Side-chain substitutions in a minibinder against a phage tail assembly chaperone

Target, the phage tail assembly chaperone protein (E, or 41 or 14) from Insolitispirillum peregrinum, possibly a single domain: MNDDSSQAMSSADPSLYAVSLGSPVHLNGATYHTLHLRPPTVGDQLDAVKPGMSNAEAELALITRLTGVPLEVIRQLLLTDYHRLQEILLGFFSRTPGTSAGT

Starting binder, 83 residues: SDRRRLREALRILRRLRRENPDPFDEVVKELERMVERIPEDPEPFERLMRKLDELHRKFPEDRNEIFPVWLVIRVLYIKRLQR

Computed backbone of the complex, before any changes:
């Protein structure tokens, strides 16, 4: 029985995994001011990091998948905004480094 | 911290080296040096990314372990470019 109900906590603070864009993106009548990355599942990584992809292609595929926006939105981002997404993504892979095993 | 992230990446590469020593020994040694003294210049990070890209291509069965290592190095590389 898990008494860790972090899903409810996550929905109460959506800014934890958010990037407010320095330059909003306009596409197909929509304007994107903020992008949210949801935490990846094992399935997300397996689906995005496919044989034959470079690391850069895999990163882009994973970011696109986790934000849920069209690739064309990601392609229009300022590099500084994209780099913020990269740092959030990295945090998902380093989130619990040995908390139970390290001590 | 950057050092903690590099140590996490190093654990992954050491595991890969245990399974396949020859191709991974060089990148493990490079990462060990980075943990000891984190470079201020971007070039050592760029060089390591290129080697990780080669390993990713040559050993597709290891891609899910190589990718997070590459991502650590990429993020630190970008930080050095922005200085």
């Amino acid at each position: 029985m898990n008494d860790d109900s972090s899903q409810a906590m996550s929905s109460a603070d959506p800014s934890l995994y958010a990037v407010s864009l320095g330059s909003p993106v306009h596409l197909n009548g929509a304007t994107y001011h903020t992008l949210h990355l949801r935490p990846p599942t094992v399935g997300d990584q397996l689906d995005a990091v496919k044989p034959g992809m470079s690391n850069a292609e895999a990163e882009l595929a994973l970011i696109t998948r986790l934000t849920g926006v069209p690739l064309e939105v990601i392609r229009q981002l300022l590099l500084t905004d994209y780099h913020r997404l990269q740092e959030i993504l990295l945090g998902f892979f380093s989130r619990t480094p040995g908390t139970s095993a390290g001590t | 911290s950057d050092r903690r992230r590099l140590r996490e990446a190093l654990r992954i590469l050491r595991r890969l080296r245990r399974e396949n020593p020859d191709p991974f020994d060089e990148v493990v040694k490079e990462l060990e040096r980075m943990v000891e003294r984190i470079p201020e210049d971007p070039e050592p990070f760029e060089r390591l990314m290129r080697k990780l890209d080669e390993l990713h291509r040559k050993f597709p069965e290891d891609r899910n372990e190589i990718f997070p290592v590459w991502l650590v190095i990429r993020v630190l590389y970008i930080k050095r470019l922005q200085r």

The target site combined nonpolar helical residues (L62, L79, L89, L90, F93), polar ones (Q45, N55, E59, H83, Q86, E87) and a loop running from V49 to S54. The binder faced it mainly with helix 4, supported by helices 1 and 3. All structures and binding effects were predicted from modelled interfaces, not measured.

Each variant was compared with the parent sequence, the best design up to that point. Substitution positions refer to the binder.

1. H to N at position 56, in helix 3, was predicted to stabilize the complex. The smaller amide kept histidine's hydrogen bond to the target M53 backbone, but lost the contact with S54 and the hydrogen bond to N55. These changes did not explain the gain. N56 entered the parent sequence.

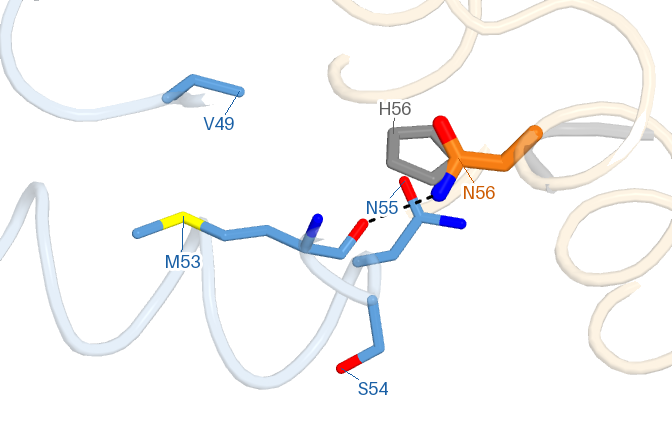
H to N at position 56 beside target V49, M53, S54 and N55, with the old side chain gray, the new one orange and target residues blue. In every panel, a dashed line is a polar contact in that particular model; the text counts only contacts that most of the models share.

2. R to H at position 5, in helix 1, with R to Y at position 74, in helix 4, underperformed badly in silico. H5 exchanged a salt bridge with target E87 for a hydrogen bond to S94. Y74 lay against target E59 and Q86, which arginine had only grazed, and binder N56 lost its contacts. Neither substitution could be blamed individually.

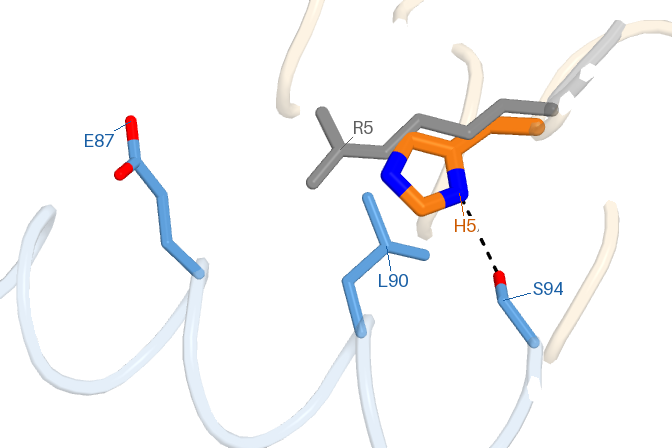
R to H at position 5, with target E87, L90 and S94.

3. N to L at position 64 and I to T at position 78, both in helix 4, left predicted binding about the same. L64 gave up a backbone hydrogen bond to target Q45 but reached the nonpolar L46 and V49, perhaps an even trade. T78 still touched target H83. The parent sequence was retained.

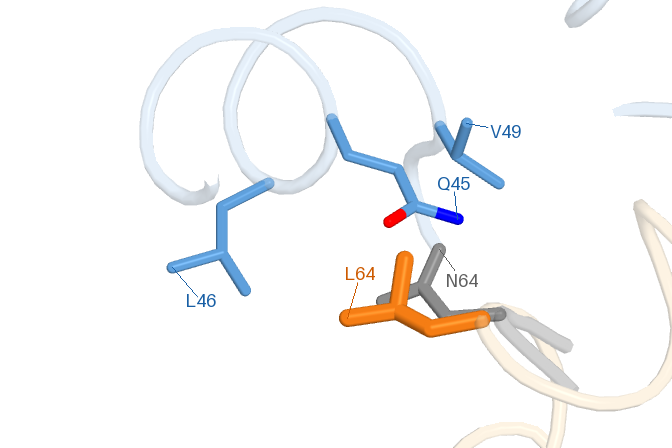
N to L at position 64, with target Q45, L46 and V49.

4. R to W at position 63 plus L to F at position 71, both in helix 4, made binding far less likely, by the model. W63 abandoned arginine's hydrogen bond to the target V49 backbone and its contacts with K50 and P51, turning toward Q45, N55 and A58. F71 kept target L89, L90 and F93 and added E59 and Q86. Losing the hold on the loop, adding bulk at position 71, or both could have been responsible.

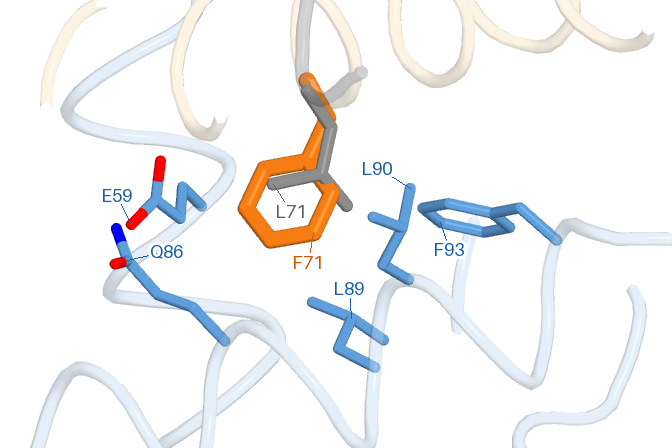
L to F at position 71, with target E59, Q86, L89, L90 and F93.

5. For R to K at position 63 alone, the predicted effect was strongly negative. Lysine preserved the charge and still lay along target V49, K50 and P51, but hydrogen-bonded to the backbone of M53 instead of V49. Both replacements for R63 had lost the V49 bond, suggesting that the reach and geometry of arginine's guanidinium group mattered here.

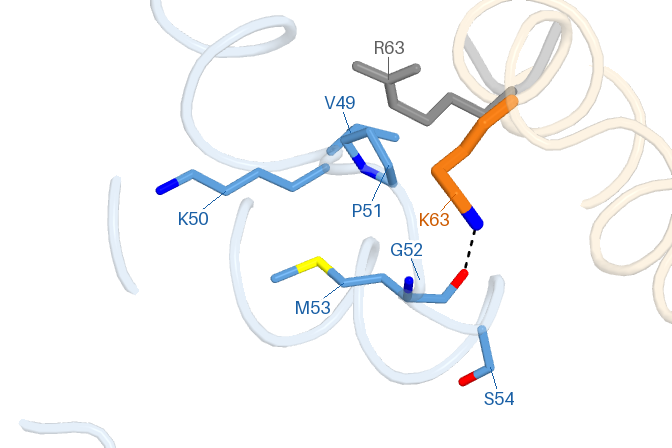
R to K at position 63, with the target loop from V49 to S54.

6. D to E at position 53, in helix 3, together with Q to L at position 82, in helix 4, outperformed the parent sequence in silico. The longer E53 kept a hydrogen bond to target N55 while also reaching its backbone and S54. Q82 had lacked a stable partner, whereas L82 settled against target L79, T80 and H83, plausibly burying nonpolar surface. Both were carried forward, their separate contributions unknown.

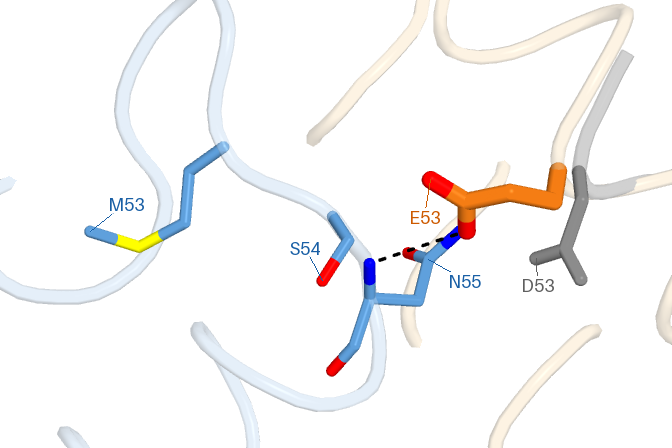
D to E at position 53, with target M53, S54 and N55.

7. With F to V at position 67, in helix 4, the binder was predicted to bind far worse. The ring had spanned target V49, N55, A58, E59, L62 and F93, and valine reached only F93. This probably left a largely hydrophobic pocket unfilled, a loss that new contacts with target Q45 and N55 elsewhere did not offset.

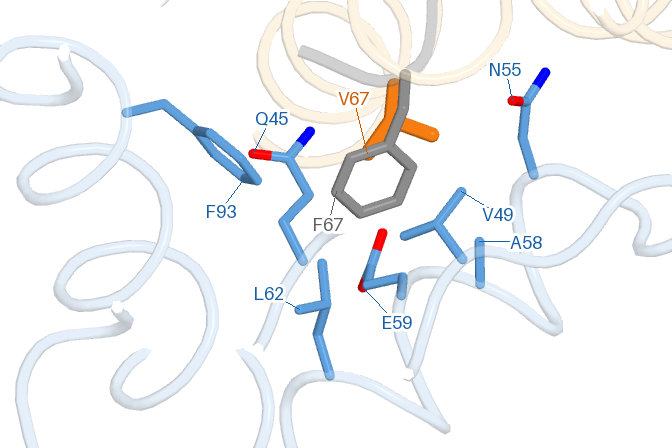
F to V at position 67, with target Q45, V49, N55, A58, E59, L62 and F93.

8. R to H at position 74 made binding more likely, by the model. Where arginine had only brushed target E59 and Q86, histidine hydrogen-bonded to both and rested against E59. Its compact ring, able to donate and accept hydrogen bonds, appeared to suit this polar pair. H74 joined the parent sequence.

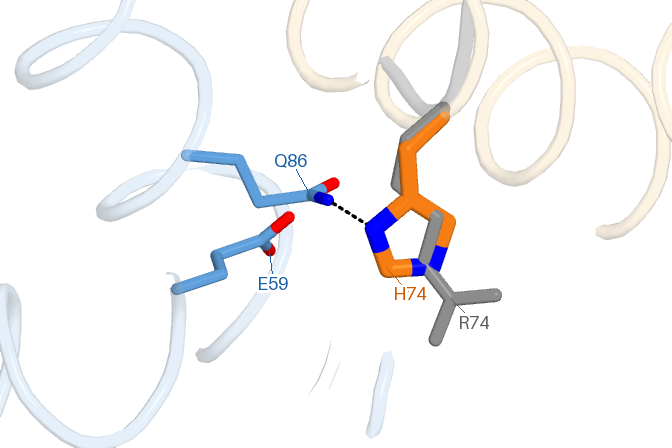
R to H at position 74, with target E59 and Q86.

9. H to K at position 74 was predicted to destabilize the complex. Lysine formed a salt bridge with target E59 but lost Q86 and the ring's snug contact with E59. Linking the two target residues seemed more valuable than supplying an opposite charge, and H74 stayed.

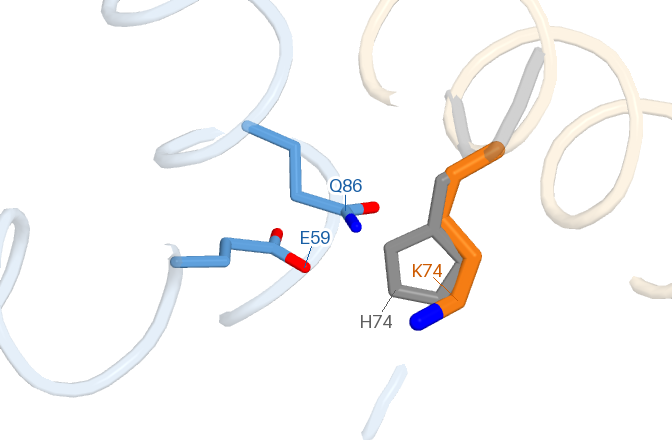
H to K at position 74, with target E59 and Q86.

10. The predicted effect of W to V at position 70, in helix 4, was neutral. Tryptophan had covered target N55 and A56 and hydrogen-bonded to E59, while valine touched only N55. The large ring apparently contributed little on balance, though it remained in the parent sequence.

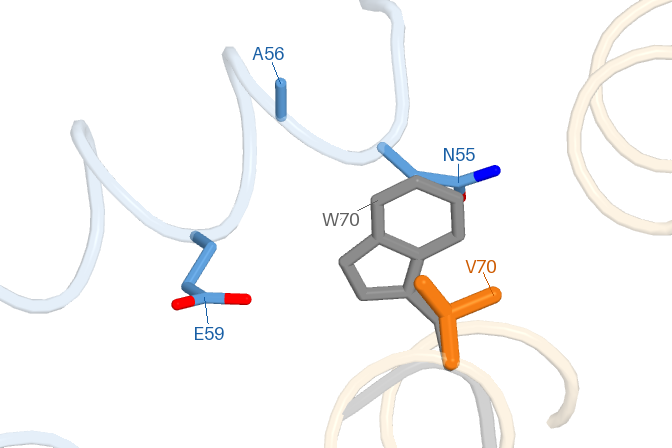
W to V at position 70, with target N55, A56 and E59.

11. E to D at position 8, in helix 1, combined with L to H at position 71, performed on a par with the parent sequence in silico. The shorter D8 nearly lost touch with target S94. H71 kept leucine's neighbors, reached target Q86 and hydrogen-bonded to E59, which may have compensated for placing a polar ring beside L89, L90 and F93. Neither was adopted.

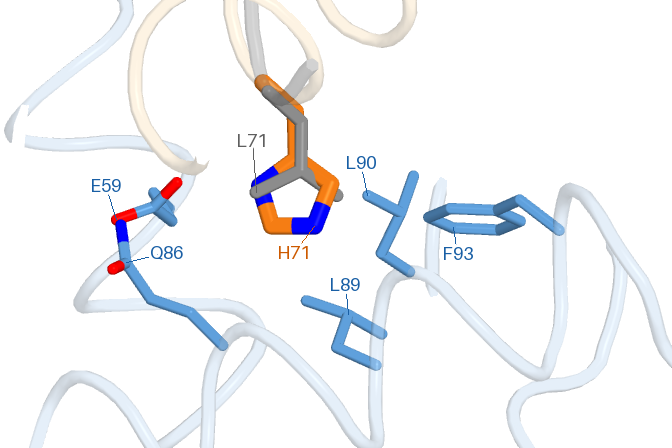
L to H at position 71, with target E59, Q86, L89, L90 and F93.

12. E back to D at position 53, with W to Y at position 70, left binding about as likely, by the model. D53 kept the hydrogen bonds to target N55 but lost S54. Y70 covered target N55 and A56 without bonding to E59. This hinted that L82 had supplied much of the gain in variant 6, although no variant isolated it. E53 and W70 stayed.

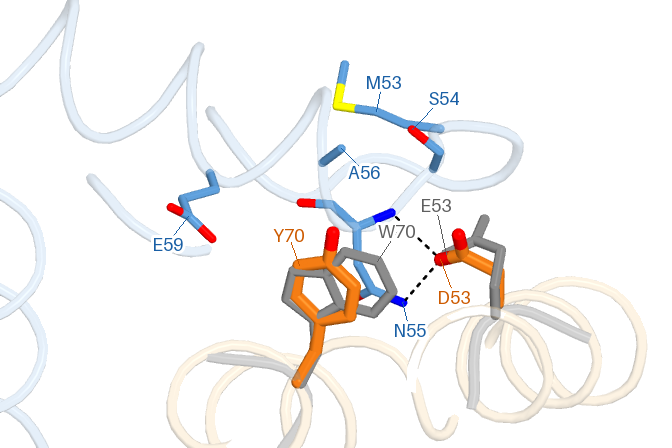
W to Y at position 70 and E to D at position 53, with target M53, S54, N55, A56 and E59.

13. L to W at position 71 underperformed in silico. The indole kept leucine's contacts and extended to target L62, but binder P68 lost its contact with target F93. Tryptophan may have been too bulky for this space despite touching more of the target.

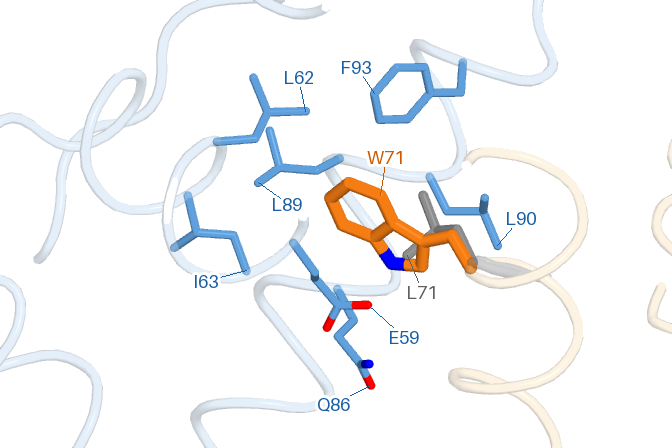
L to W at position 71, with target E59, L62, I63, Q86, L89, L90 and F93.

14. R to Q at position 5 was predicted to bind about as well as the parent sequence, which was kept. Glutamine stayed against target L90 but lost the salt bridge with E87. That charge pair therefore looked dispensable, and its loss alone was unlikely to explain variant 2.

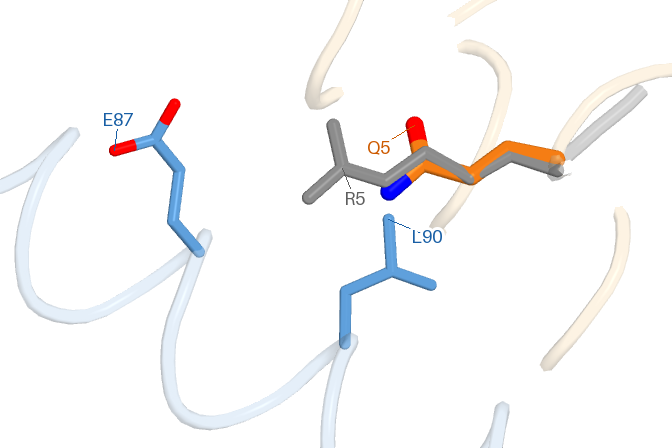
R to Q at position 5, with target E87 and L90.

15. I to S at position 78 had little predicted effect on the stability of the complex. Serine lost target L79, kept H83 and gained a hydrogen bond to Q86. As with threonine earlier, a small polar residue seemed acceptable here. I78 was retained.

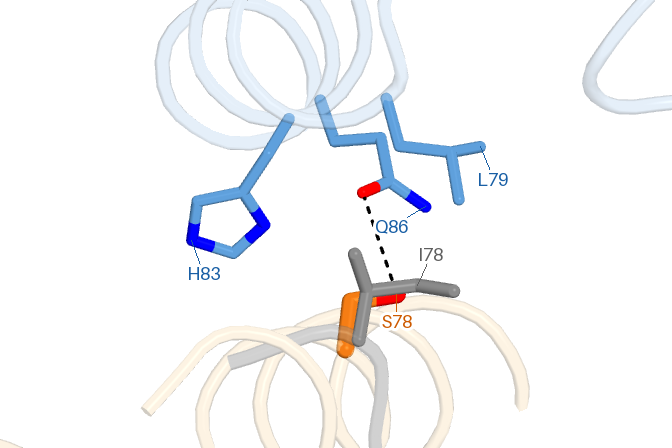
I to S at position 78, with target L79, H83 and Q86.

16. L to M at position 71 matched the parent sequence in silico without replacing it. Methionine kept target E59, L89 and F93 but lost L90, and binder F67 lost F93 while gaining Q45. A flexible side chain close to leucine's size was apparently accommodated.

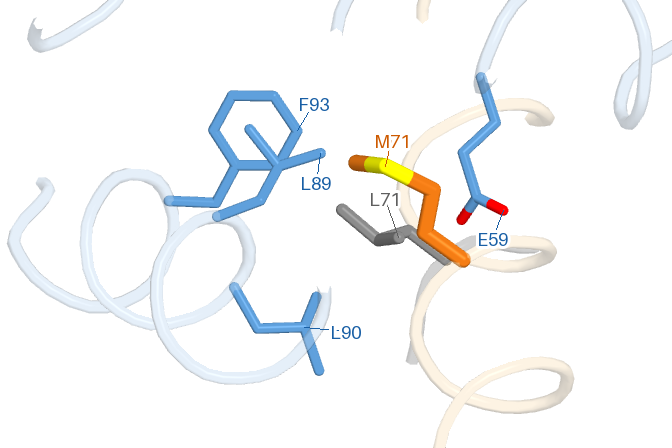
L to M at position 71, with target E59, L89, L90 and F93.

17. For E to T at position 8, the predicted effect was negligible. Glutamate had rested against target S94, whereas threonine found no lasting partner, so that contact probably mattered little. E8 remained.

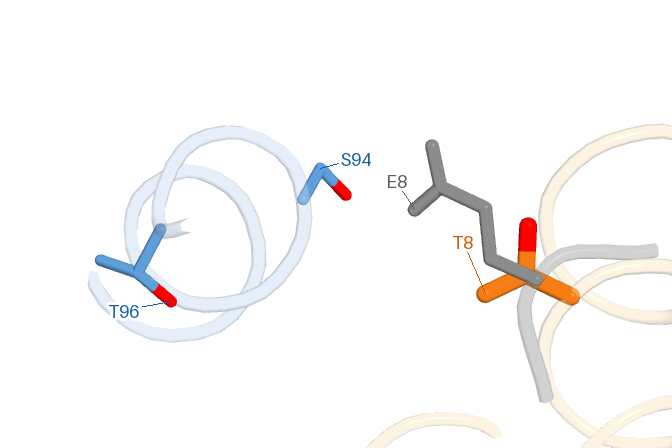
E to T at position 8, with target S94 and T96.

18. E to R at position 8 left the binder about as likely to bind, by the model. Arginine hydrogen-bonded to the target S94 backbone and to S100. These partners lay toward the target's C-terminus, where flexibility might limit the value of extra bonds. The substitution was not kept.

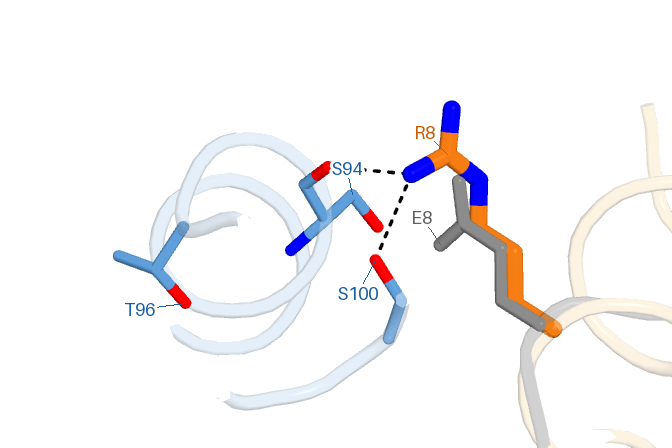
E to R at position 8, with target S94, T96 and S100.

The best design overall was variant 8, carrying E53, N56, H74 and L82. It was predicted to bind far better than the starting binder, with a confidently modelled interface.

Final sequence: SDRRRLREALRILRRLRRENPDPFDEVVKELERMVERIPEDPEPFERLMRKLEELNRKFPEDRNEIFPVWLVIHVLYIKRLLR

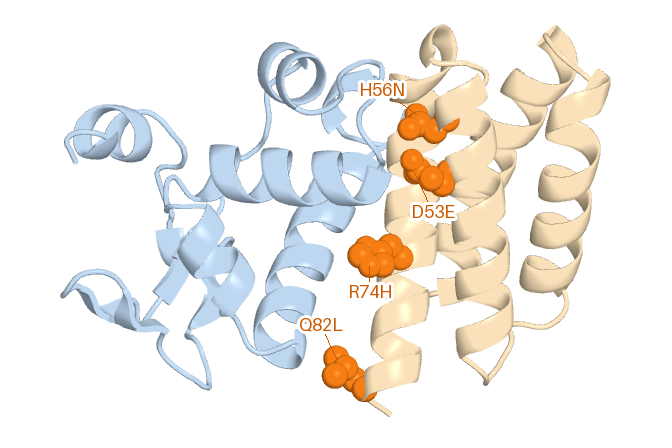
The final complex, with the target pale blue, the binder pale orange and side chains that differ from the start shown as orange spheres.

The predictions favored an interface carried by helix 4: arginine at position 63 bonding to the target V49 backbone, phenylalanine at 67 filling the pocket by L62 and F93, and histidine at 74 linking E59 and Q86. They also favored a medium-sized side chain at 71 against target L89, L90 and F93, and probably leucine at 82 beside L79, T80 and H83. In helix 3, they preferred asparagine to histidine at 56, while either acidic residue at 53 could bond to target N55. Positions 8, 70 and 78 tolerated varied side chains, and position 5 did not need its charge. The predictions argued against replacing R63 even with lysine, shrinking F67, placing tryptophan at 71, or using long cationic side chains at 74.